# Remodelling a nanobody against endoribonuclease YbeY

The starting design is a nanobody that brings all three CDRs, and a little of its framework, against YbeY from Alcanivorax borkumensis.

Target sequence: MNGIPTPTVDIQWASDAPDAPDETHLCEWVRHAAIAAGGVVGDITLRIVDEEEIRTLNRDYRDKDAPTNVLSFPFEMPEGLPEGAMDPLVGDIIICAAVVRREANEQHKPLVAHWAHMVTHGVLHLLGYDHIDDDDAIVMETLEIRALGELGFPDPYSPAQQESQAQPENTELNP

Starting nanobody: EVQLVESGGGVVQPGGSLRLSCVASRITLGFLPAAWYRQTPGNQRDWLATIFSNGRIIYADSVKGRFTVSRDNAKNTVYLQMNSLRPEDTALYYCRDEMREYWGQGTLVTVSS

Predicted complex (target, then binder):
């Protein structure tokens, strides 16, 4: 962690989520995932939303009219924005607390472990990792397992963890 | 279907002010990045300003200090307050959703005496 650049994290509470991790833990997990991916300088926003807001985003930006657990929106420089005109921006992560809670219950996972996985997953997607083909999935999943293990959480992709997954895209592939 | 609609354009004298609005149907502009552009005939669209999810706003040098971006999450609306208008500000003004690369129809601003 020393000398590896970490992001500035902004937490936006757009939903009543009393059983979500506190801001200290959420910020720690975002920074930890960024370090595991080699570090990044810039701002990351983590927004906690309800099902209606994430459904709207999923429909409008992913063409899927359904709630989902996490969406990542990397910042891309507009064509007219001069290089070096601003401090770096990394992007935005949107997590639906109700979906995370429901999935943790369905998959028989501790809620805190599922939150940590979703935050880590969202950060890696924001940084350009994906889960689309087998080679990319191995790289991304390996980073997730290592980052989560360092935080004290179990491997989210173990056979026991995956026996109850009914929506792999919502848990593991949803950018 | 998502649409961006600009309004508030018109004719104004040099030194005057106008407030433009950009309303998006069925998407939330209150959090994702949005931008204002303008275009004169025969030219490319010029970037003017961008508002980001964390509330940061960046302006092009040509409008800094004269134009102000704001937004109203409840109305799904982004605003451009234009003050101290000059004849060279005459253009068609567009808002843009930076995540979908979607353009509105534009609203015309004419600054002339």
């Amino acid at each position: 962690m020393n000398g590896i650049p970490t992001p500035t994290v902004d937490i936006q509470w757009a939903s009543d989520a009393p059983d979500a991790p506190d801001e200290t833990h959420l910020c720690e997990w975002v920074r930890h995932a960024a370090i595991a991916a080699g570090g990044v300088v810039g701002d990351i926003t983590l927004r906690i939303v309800d099902e209606e807001e994430i459904r709207t985003l999923n429909r409008d930006y992913r063409d899927k009219d359904a709630p989902t657990n996490v969406l990542s929106f990397p910042f891309e420089m507009p064509e007219g924005l001069p290089e070096g005109a601003m401090d770096p921006l990394v992007g935005d992560i949107i997590i639906c607390a109700a979906v995370v809670r429901r999935e943790a219950n369905e998959q028989h996972k501790p809620l805190v472990a599922h939150w940590a996985h979703m935050v880590t997953h969202g950060v890696l997607h924001l940084l350009g990792y994906d889960h689309i083909d087998d080679d990319d999935a191995i790289v991304m999943e390996t980073l997730e397992i290592r980052a989560l293990g360092e935080l004290g959480f179990p491997d989210p992709y173990s056979p026991a963890q995956q026996e109850s997954q009914a929506q792999p895209e919502n848990t593991e592939l949803n950018p | 279907e998502v649409q961006l609609v600009e309004s508030g354009g018109g004719v104004v004298q040099p030194g005057g002010s106008l407030r433009l609005s950009c309303v998006a149907s069925r998407i939330t502009l209150g959090f994702l990045p949005a931008a204002w552009y303008r275009q004169t005939p025969g030219n490319q669209r010029d970037w003017l300003a961008t508002i980001f999810s964390n509330g940061r706003i960046i302006y092009a040098d040509s409008v800094k200090g004269r134009f102000t971006v704001s937004r109203d999450n409840a109305k799904n609306t982004v605003y451009l307050q234009m003050n101290s208008l000059r004849p060279e500000d005459t253009a068609l003004y567009y808002c843009r959703d930076e995540m979908r690369e979607y353009w509105g129809q534009g609203t015309l601003v004419t600054v002339s005496s």

Numbering runs sequentially along each chain, with no antibody scheme. The structures and binding effects described here all come from computation, not from experiment.

Binder Leu32 in CDR1 and Met99 in CDR3 share two target aromatics, the helical Tyr61 and Phe73 on a strand, while binder Phe31 lies against target Arg47, Asp92 and Ile94. CDR2 makes polar contacts with the strands, and its Phe52 and Ile58, together with framework Trp47, meet a target loop carrying Leu81, Met86 and Leu89. Each candidate carries substitutions in the binder and is compared with the incumbent, the best design up to that point.

## Phe31 to Leu, Phe52 to Met, Arg56 to Lys and Asp97 to Arg

Predicted affinity decreases sharply. Leu31 gives up target Asp92 and Ile94, and Met52 keeps only Leu89 of three target partners. Lys56 preserves the salt bridge to target Asp43 but drops the backbone hydrogen bond to Asp87, while Arg97 loses the hydrogen bond to target Tyr61. With contacts thinning in all three CDRs, no single substitution can be blamed.

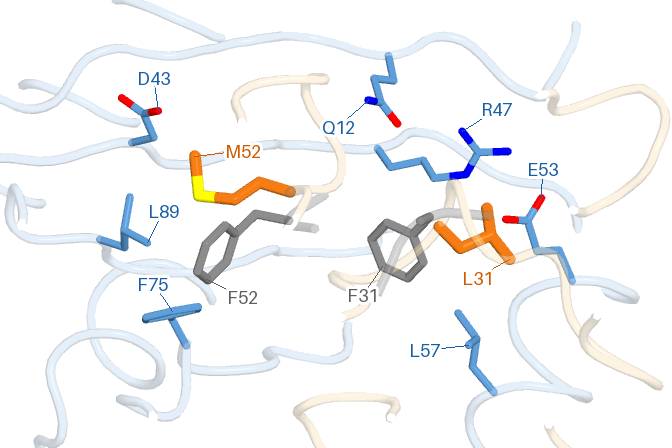
Phe31 to Leu and Phe52 to Met near target Arg47, Phe75 and Leu89, with old side chains gray, new ones orange and target residues blue. Here and below, any dashes link polar atoms that lie close in one sampled model; the text counts only contacts that most of the models share.

## Phe52 to Ile and Ile58 to Tyr

This CDR2 pair comes out far ahead in the prediction and becomes the incumbent. Ile52 touches only target Leu89, but binder Trp47 and Thr50 now pack against Met86. Tyr58 leaves target Leu81, keeps Met86 and adds packing and a hydrogen bond to Asp87. A ring with a hydroxyl plausibly suits a loop where a greasy residue adjoins an acid, though the two substitutions are not separated here.

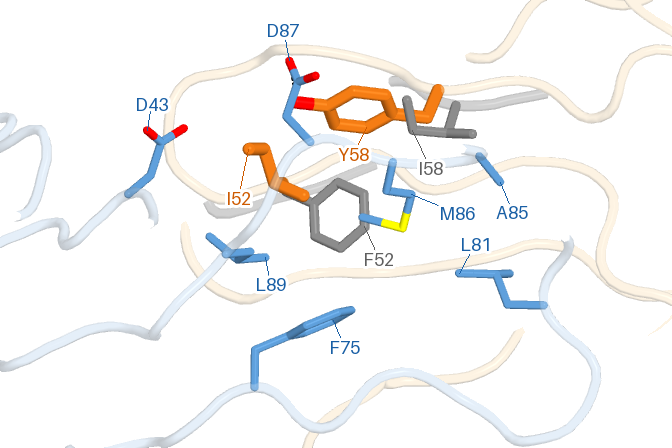
Ile58 to Tyr and Phe52 to Ile beside target Met86, Asp87 and Leu89.

## Arg26 to Met and Phe31 to Leu

The candidate is predicted to bind more weakly. Position 26 only grazes the target helix with either side chain. The clearer change is at 31, where leucine keeps target Arg47 and picks up Glu53 but no longer reaches Asp92 or Ile94, which may account for some of the loss.

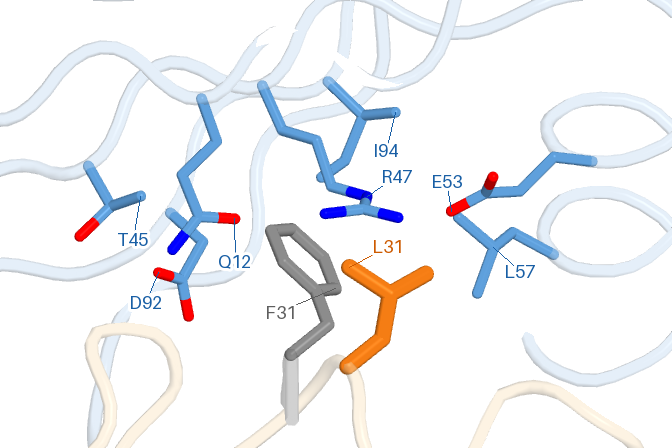
Phe31 to Leu among target Arg47, Glu53, Asp92 and Ile94.

## Arg26 to Tyr and Ile27 to Pro

Predicted binding is essentially unchanged, so the incumbent stays. Tyr26 is as peripheral as the arginine was. Pro27 trades target Tyr61 for Thr56, and binder Thr28 steps in, packing against target Leu57 and Tyr61 and hydrogen bonding to the latter. CDR1 seems to redistribute its contacts with no net gain.

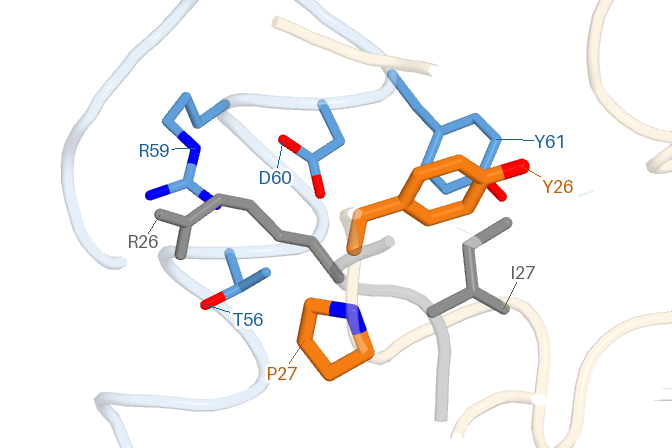
Ile27 to Pro and Arg26 to Tyr near target Thr56, Asp60 and Tyr61.

## Thr28 to Ser and Glu101 to Lys

Predicted affinity increases, and both substitutions are carried forward. Neither old residue had a stable contact. Ser28 now hydrogen bonds through its backbone to target Tyr61, and Lys101 to the backbone of target Glu76, where a positive charge should be more comfortable than another acid. Binder Arg26 also gains a salt bridge to target Asp60, although binder Asp97 lets go of Tyr61.

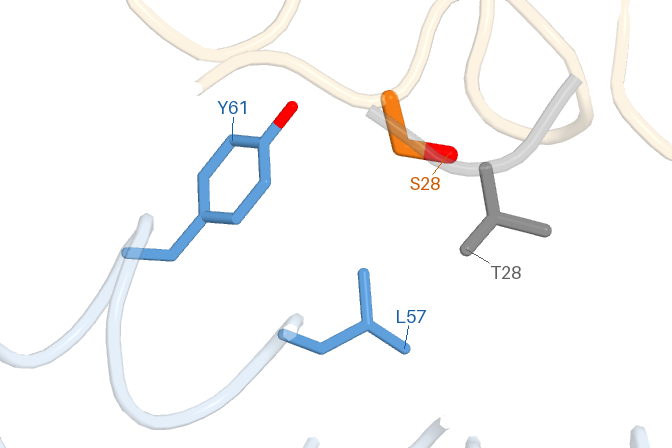
Thr28 to Ser near target Leu57 and Tyr61, with the old binder laid onto the new pose.

## Phe31 to Asp, Pro33 to Gly, Asn54 to Tyr and Glu98 to Asp

By the model, this candidate is far less likely to bind, and it cannot be placed reliably on the target. In the incumbent, Phe31 covers a patch that includes target Asp92, Pro33 and Glu98 rest on target Phe75, and Asn54 meets target Asp10. An acid beside Asp92 and a floppier CDR1 are reasonable suspects, but there are no new contacts to check.

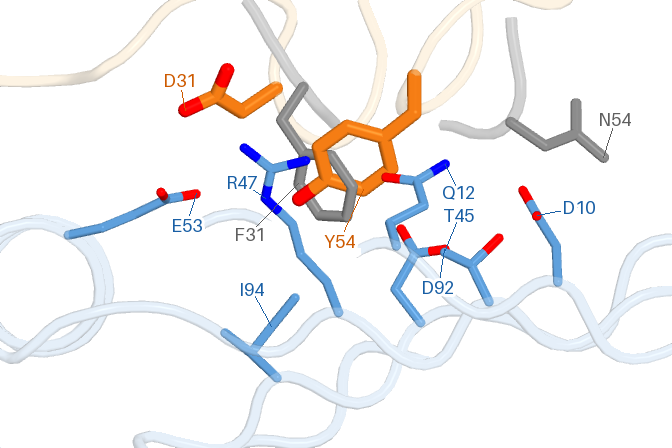
Asn54 to Tyr and Phe31 to Asp, with target Asp10, Arg47 and Asp92.

## Leu32 to Ile and Pro33 to Gly

These neighboring CDR1 substitutions leave predicted binding greatly reduced. Ile32 keeps target Phe73 and Asp92 but loses Tyr61, and Gly33 has no side chain to replace the proline against target Phe75. Binder Ile27 and Phe31 find new contacts, apparently too little to make up for the altered branching and a looser backbone.

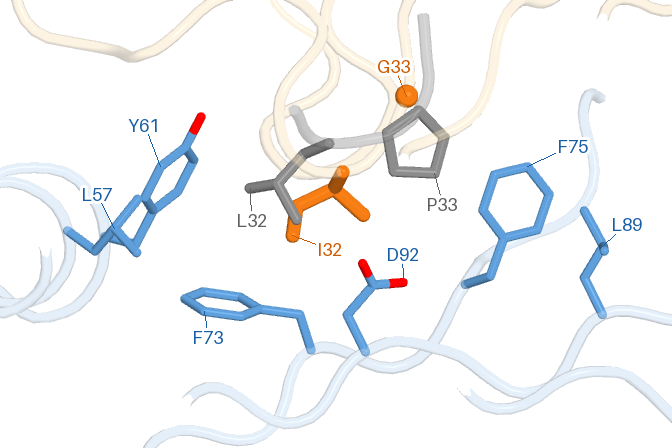
Leu32 to Ile and Pro33 to Gly facing target Tyr61, Phe73 and Phe75.

## Phe31 to Ile and Glu98 to Asp

The pair falls behind in the prediction. Ile31 touches target Arg47 and Glu53, surrendering Thr45, Asp92 and Ile94. Asp98, one methylene shorter than glutamate, only brushes target Phe75, and binder Met99 loses that ring too. Either substitution could be responsible.

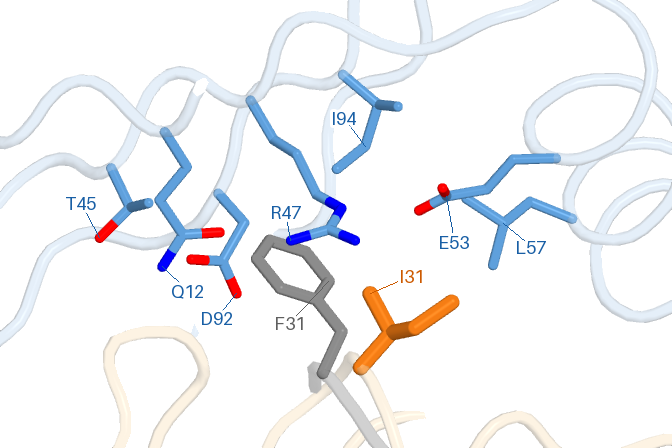
Phe31 to Ile near target Thr45, Arg47, Glu53 and Ile94.

## Ile27 to Leu, Leu29 to Ile, Phe31 to Ile and Met99 to Ile

Predicted binding is improved, and all four enter the incumbent. Leu27 packs against target Tyr61, which the isoleucine hardly reached, while position 29 still has no lasting contact. Ile31 sits on target Arg47 and Leu57, and Ile99 keeps target Tyr61 and Phe73 but releases Phe75. The contacts do not readily explain the gain. Still, Ile31 has now appeared in both a loss and a gain, so the aromatic ring is dispensable in at least this setting.

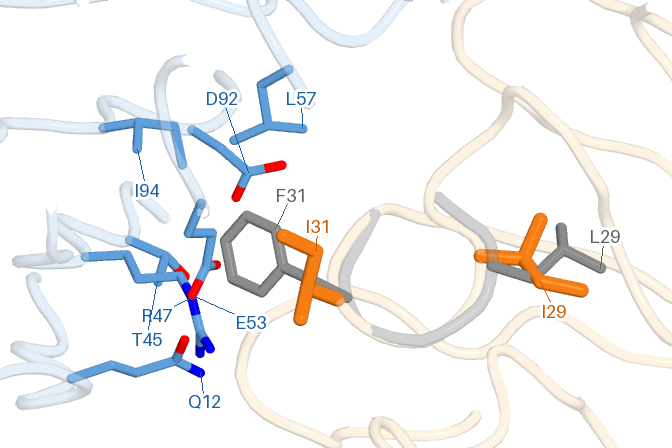
Phe31 to Ile and Leu29 to Ile, with target Arg47, Leu57 and Ile94.

## Tyr58 to Leu and Glu98 to Tyr

Here predicted affinity decreases. Leu58 holds target Met86 but loses both the packing and the hydrogen bond to Asp87. Tyr98 adds target Pro78 to its contact with Phe75, and binder Lys101 swaps its backbone hydrogen bond to target Glu76 for a salt bridge. The missing link to Asp87 is the most evident cost.

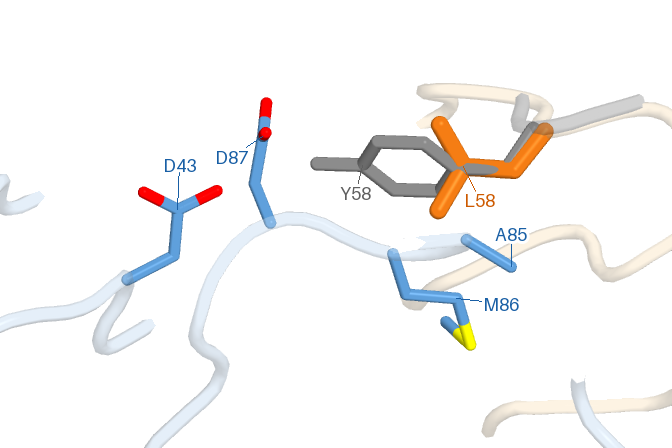
Tyr58 to Leu beside target Met86 and Asp87.

## Leu27 to Met, Ser28 to Pro, Thr50 to Arg and Arg56 to His

The candidate finishes far behind in the prediction, with no trustworthy pose. The incumbent uses Leu27 and Ser28 on target Tyr61, Thr50 on target Met86, and Arg56 in salt bridges to target Asp43 and Asp87. Proline constrains the backbone, arginine is bulky for a threonine site, and histidine is short and mostly neutral, so several explanations remain open.

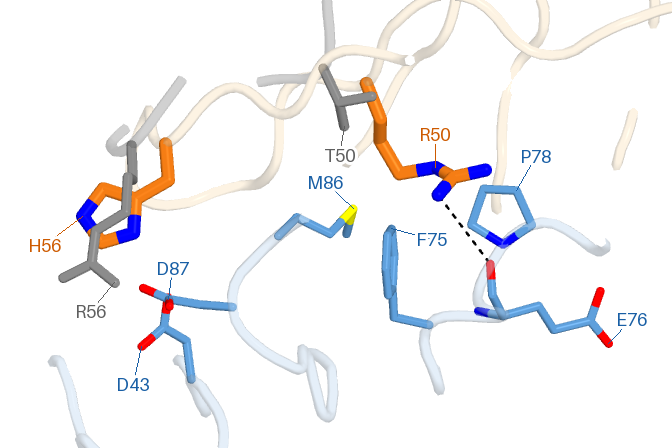
Thr50 to Arg and Arg56 to His, with target Asp43, Met86 and Asp87.

## Ser28 to Ala and Leu32 to Arg

Much weaker binding is predicted. Ala28 preserves the backbone hydrogen bond to target Tyr61, which points to position 32. Arg32 forms a salt bridge with target Asp92 but abandons Tyr61 and Phe73, and binder Ile31 loses its packing as well. An ion pair looks like a poor exchange for that hydrophobic contact.

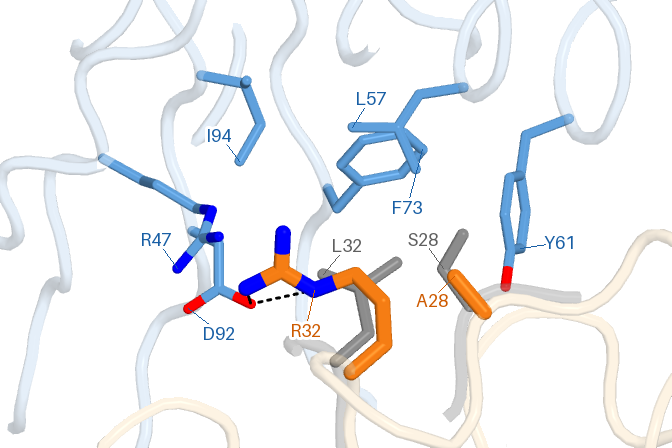
Leu32 to Arg and Ser28 to Ala near target Tyr61, Phe73 and Asp92.

## Leu32 to Asn and Thr50 to Ser

Predicted affinity drops steeply. Asn32 is close to leucine in shape but polar, and of its three target partners only a faint contact with Phe73 survives. Ser50, lacking threonine's methyl, just skims target Met86. Both substitutions remove nonpolar surface from the interface, which probably underlies the loss.

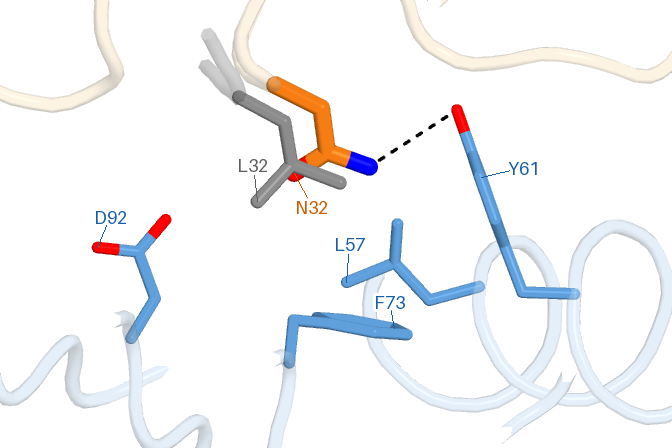
Leu32 to Asn among target Leu57, Tyr61, Phe73 and Asp92.

## Ser28 to Asp, Ile31 to Arg, Leu32 to Ile and Ser53 to Leu

The model rates this candidate much less likely to bind and finds no dependable placement. Leucine cannot supply the side-chain hydrogen bond that binder Ser53 makes to target Asp92, and Arg31 would bring a positive charge toward target Arg47. Positions 28 and 32 both serve target Tyr61 in the incumbent. Any of these changes might contribute.

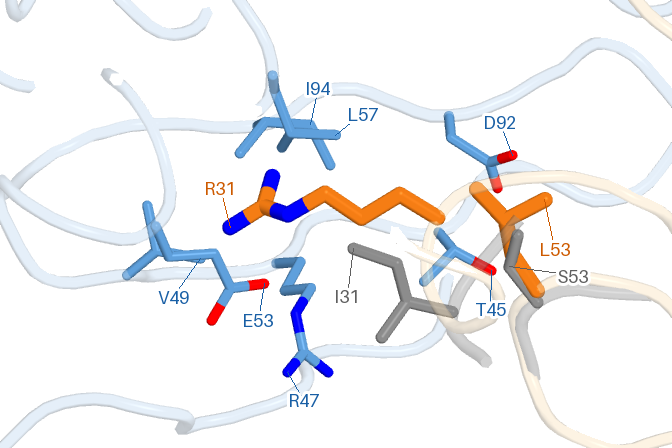
Ser53 to Leu and Ile31 to Arg near target Thr45, Arg47 and Asp92, with the variant laid onto the earlier design's pose.

## Tyr58 to Ile and Lys101 to Glu

Restoring these two starting residues reduces predicted binding. Ile58 retains target Met86 but not Asp87. Glu101 loses the backbone hydrogen bond to target Glu76 and puts a like charge beside it. Both observations fit the earlier gains, without showing which position matters more.

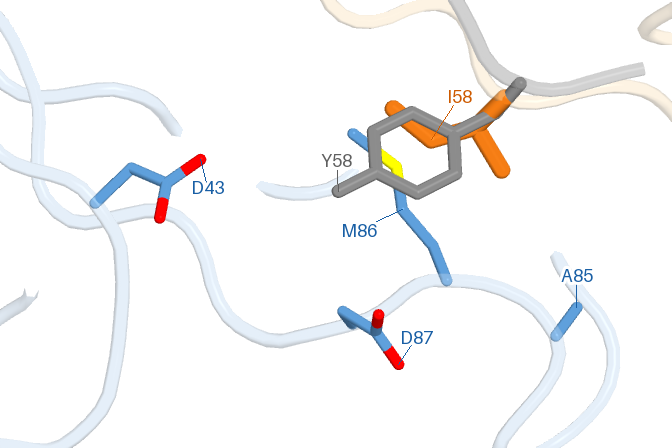
Tyr58 to Ile next to target Met86 and Asp87.

## Leu27 to Arg, Leu32 to Phe, Arg56 to Tyr and Asp97 to Arg

This set is predicted to bind far more weakly. Arg27 leaves target Tyr61, Tyr56 forfeits both salt bridges, and Arg97 finds no stable partner. Phe32 still meets target Tyr61 and Phe73, exchanging Asp92 for Leu57. The backbone hydrogen bonds from binder Ser28 and Ser53 also disappear, suggesting that the disturbance spreads beyond the substituted sites.

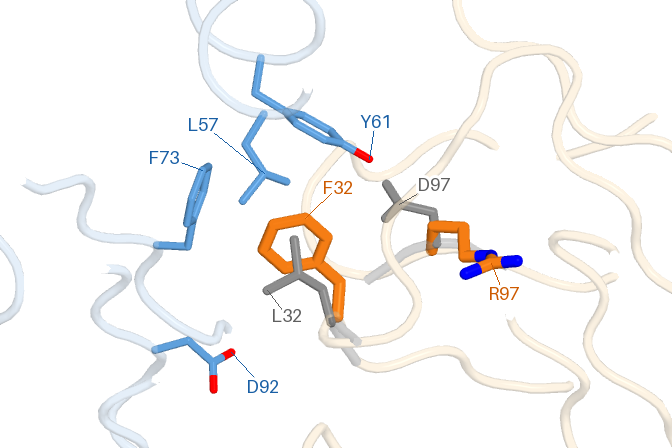
Leu32 to Phe and Asp97 to Arg near target Leu57, Tyr61 and Phe73.

## Tyr58 to Ile and Ile99 to Met

The candidate comes out behind in the prediction. Met99 regains target Phe75 while keeping Tyr61 and Phe73, but Ile58 again loses target Asp87, and binder Thr50 slips off Met86. Every removal of Tyr58 has accompanied a loss, whatever the second substitution, which argues for the tyrosine.

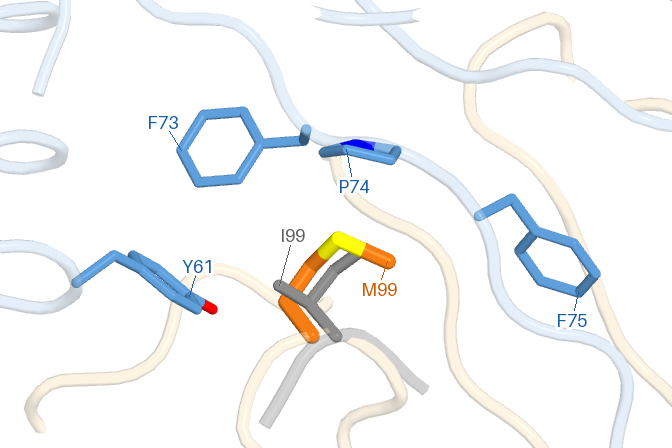
Ile99 to Met against target Tyr61, Phe73 and Phe75.

## Leu32 to Tyr and Arg56 to Ser

Predicted binding is reduced. Tyr32 keeps target Phe73 and Asp92 and reaches Leu57 and Ile94, but loses Tyr61, and binder Ile31 comes off Leu57. Ser56, short and uncharged, makes neither of the arginine's salt bridges to target Asp43 and Asp87. The broader packing at 32 does not rescue the pair.

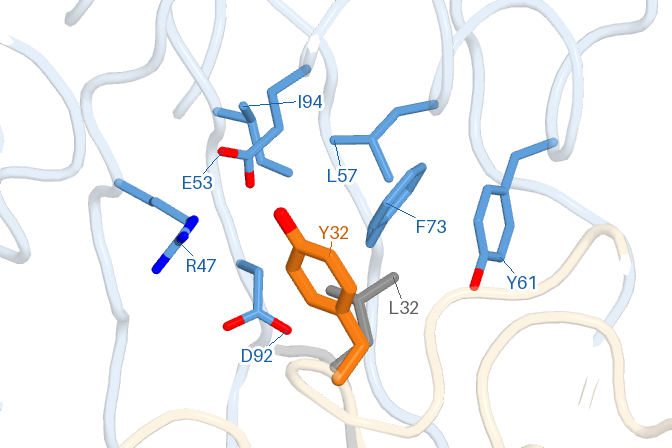
Leu32 to Tyr among target Leu57, Tyr61, Phe73, Asp92 and Ile94.

## The final design and what YbeY asks of a binder

The best design overall is the incumbent carrying Ile27 to Leu, Thr28 to Ser, Leu29 to Ile, Phe31 to Ile, Phe52 to Ile, Ile58 to Tyr, Met99 to Ile and Glu101 to Lys. It is predicted to bind far more tightly than the start, with a confidently modelled interface.

Final nanobody: EVQLVESGGGVVQPGGSLRLSCVASRLSIGILPAAWYRQTPGNQRDWLATIISNGRIYYADSVKGRFTVSRDNAKNTVYLQMNSLRPEDTALYYCRDEIRKYWGQGTLVTVSS

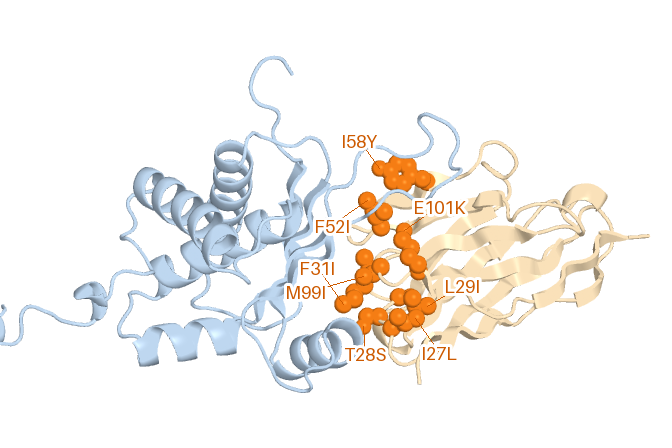
The final complex, with the target pale blue, the binder pale orange and side chains that differ from the start as orange spheres.

The predictions favor aliphatic side chains around target Tyr61 and Phe73, supplied by binder Leu27, Ile99 and above all Leu32. Every candidate replacing Leu32 falls behind, whether the newcomer is branched, aromatic, polar or charged, although none changes it alone. Nearby, they favor a hydrophobic residue at binder position 31, with Pro33 and Glu98 resting on target Phe75.

The target's acids call for polar partners: binder Tyr58 spanning Met86 and Asp87, Arg56 bridging Asp43 and Asp87, the small Ser53 hydrogen bonding to Asp92, and Lys101 beside Glu76. Binder Thr50 and Ile52 add compact packing on the target loop.

Since substitutions always come in groups, these preferences are inferences. On that footing, the predictions argue against charge at binder positions 31 and 32, glycine at 33, an acid at 101, and any replacement of Arg56 or Tyr58 that gives up the hold on target Asp87.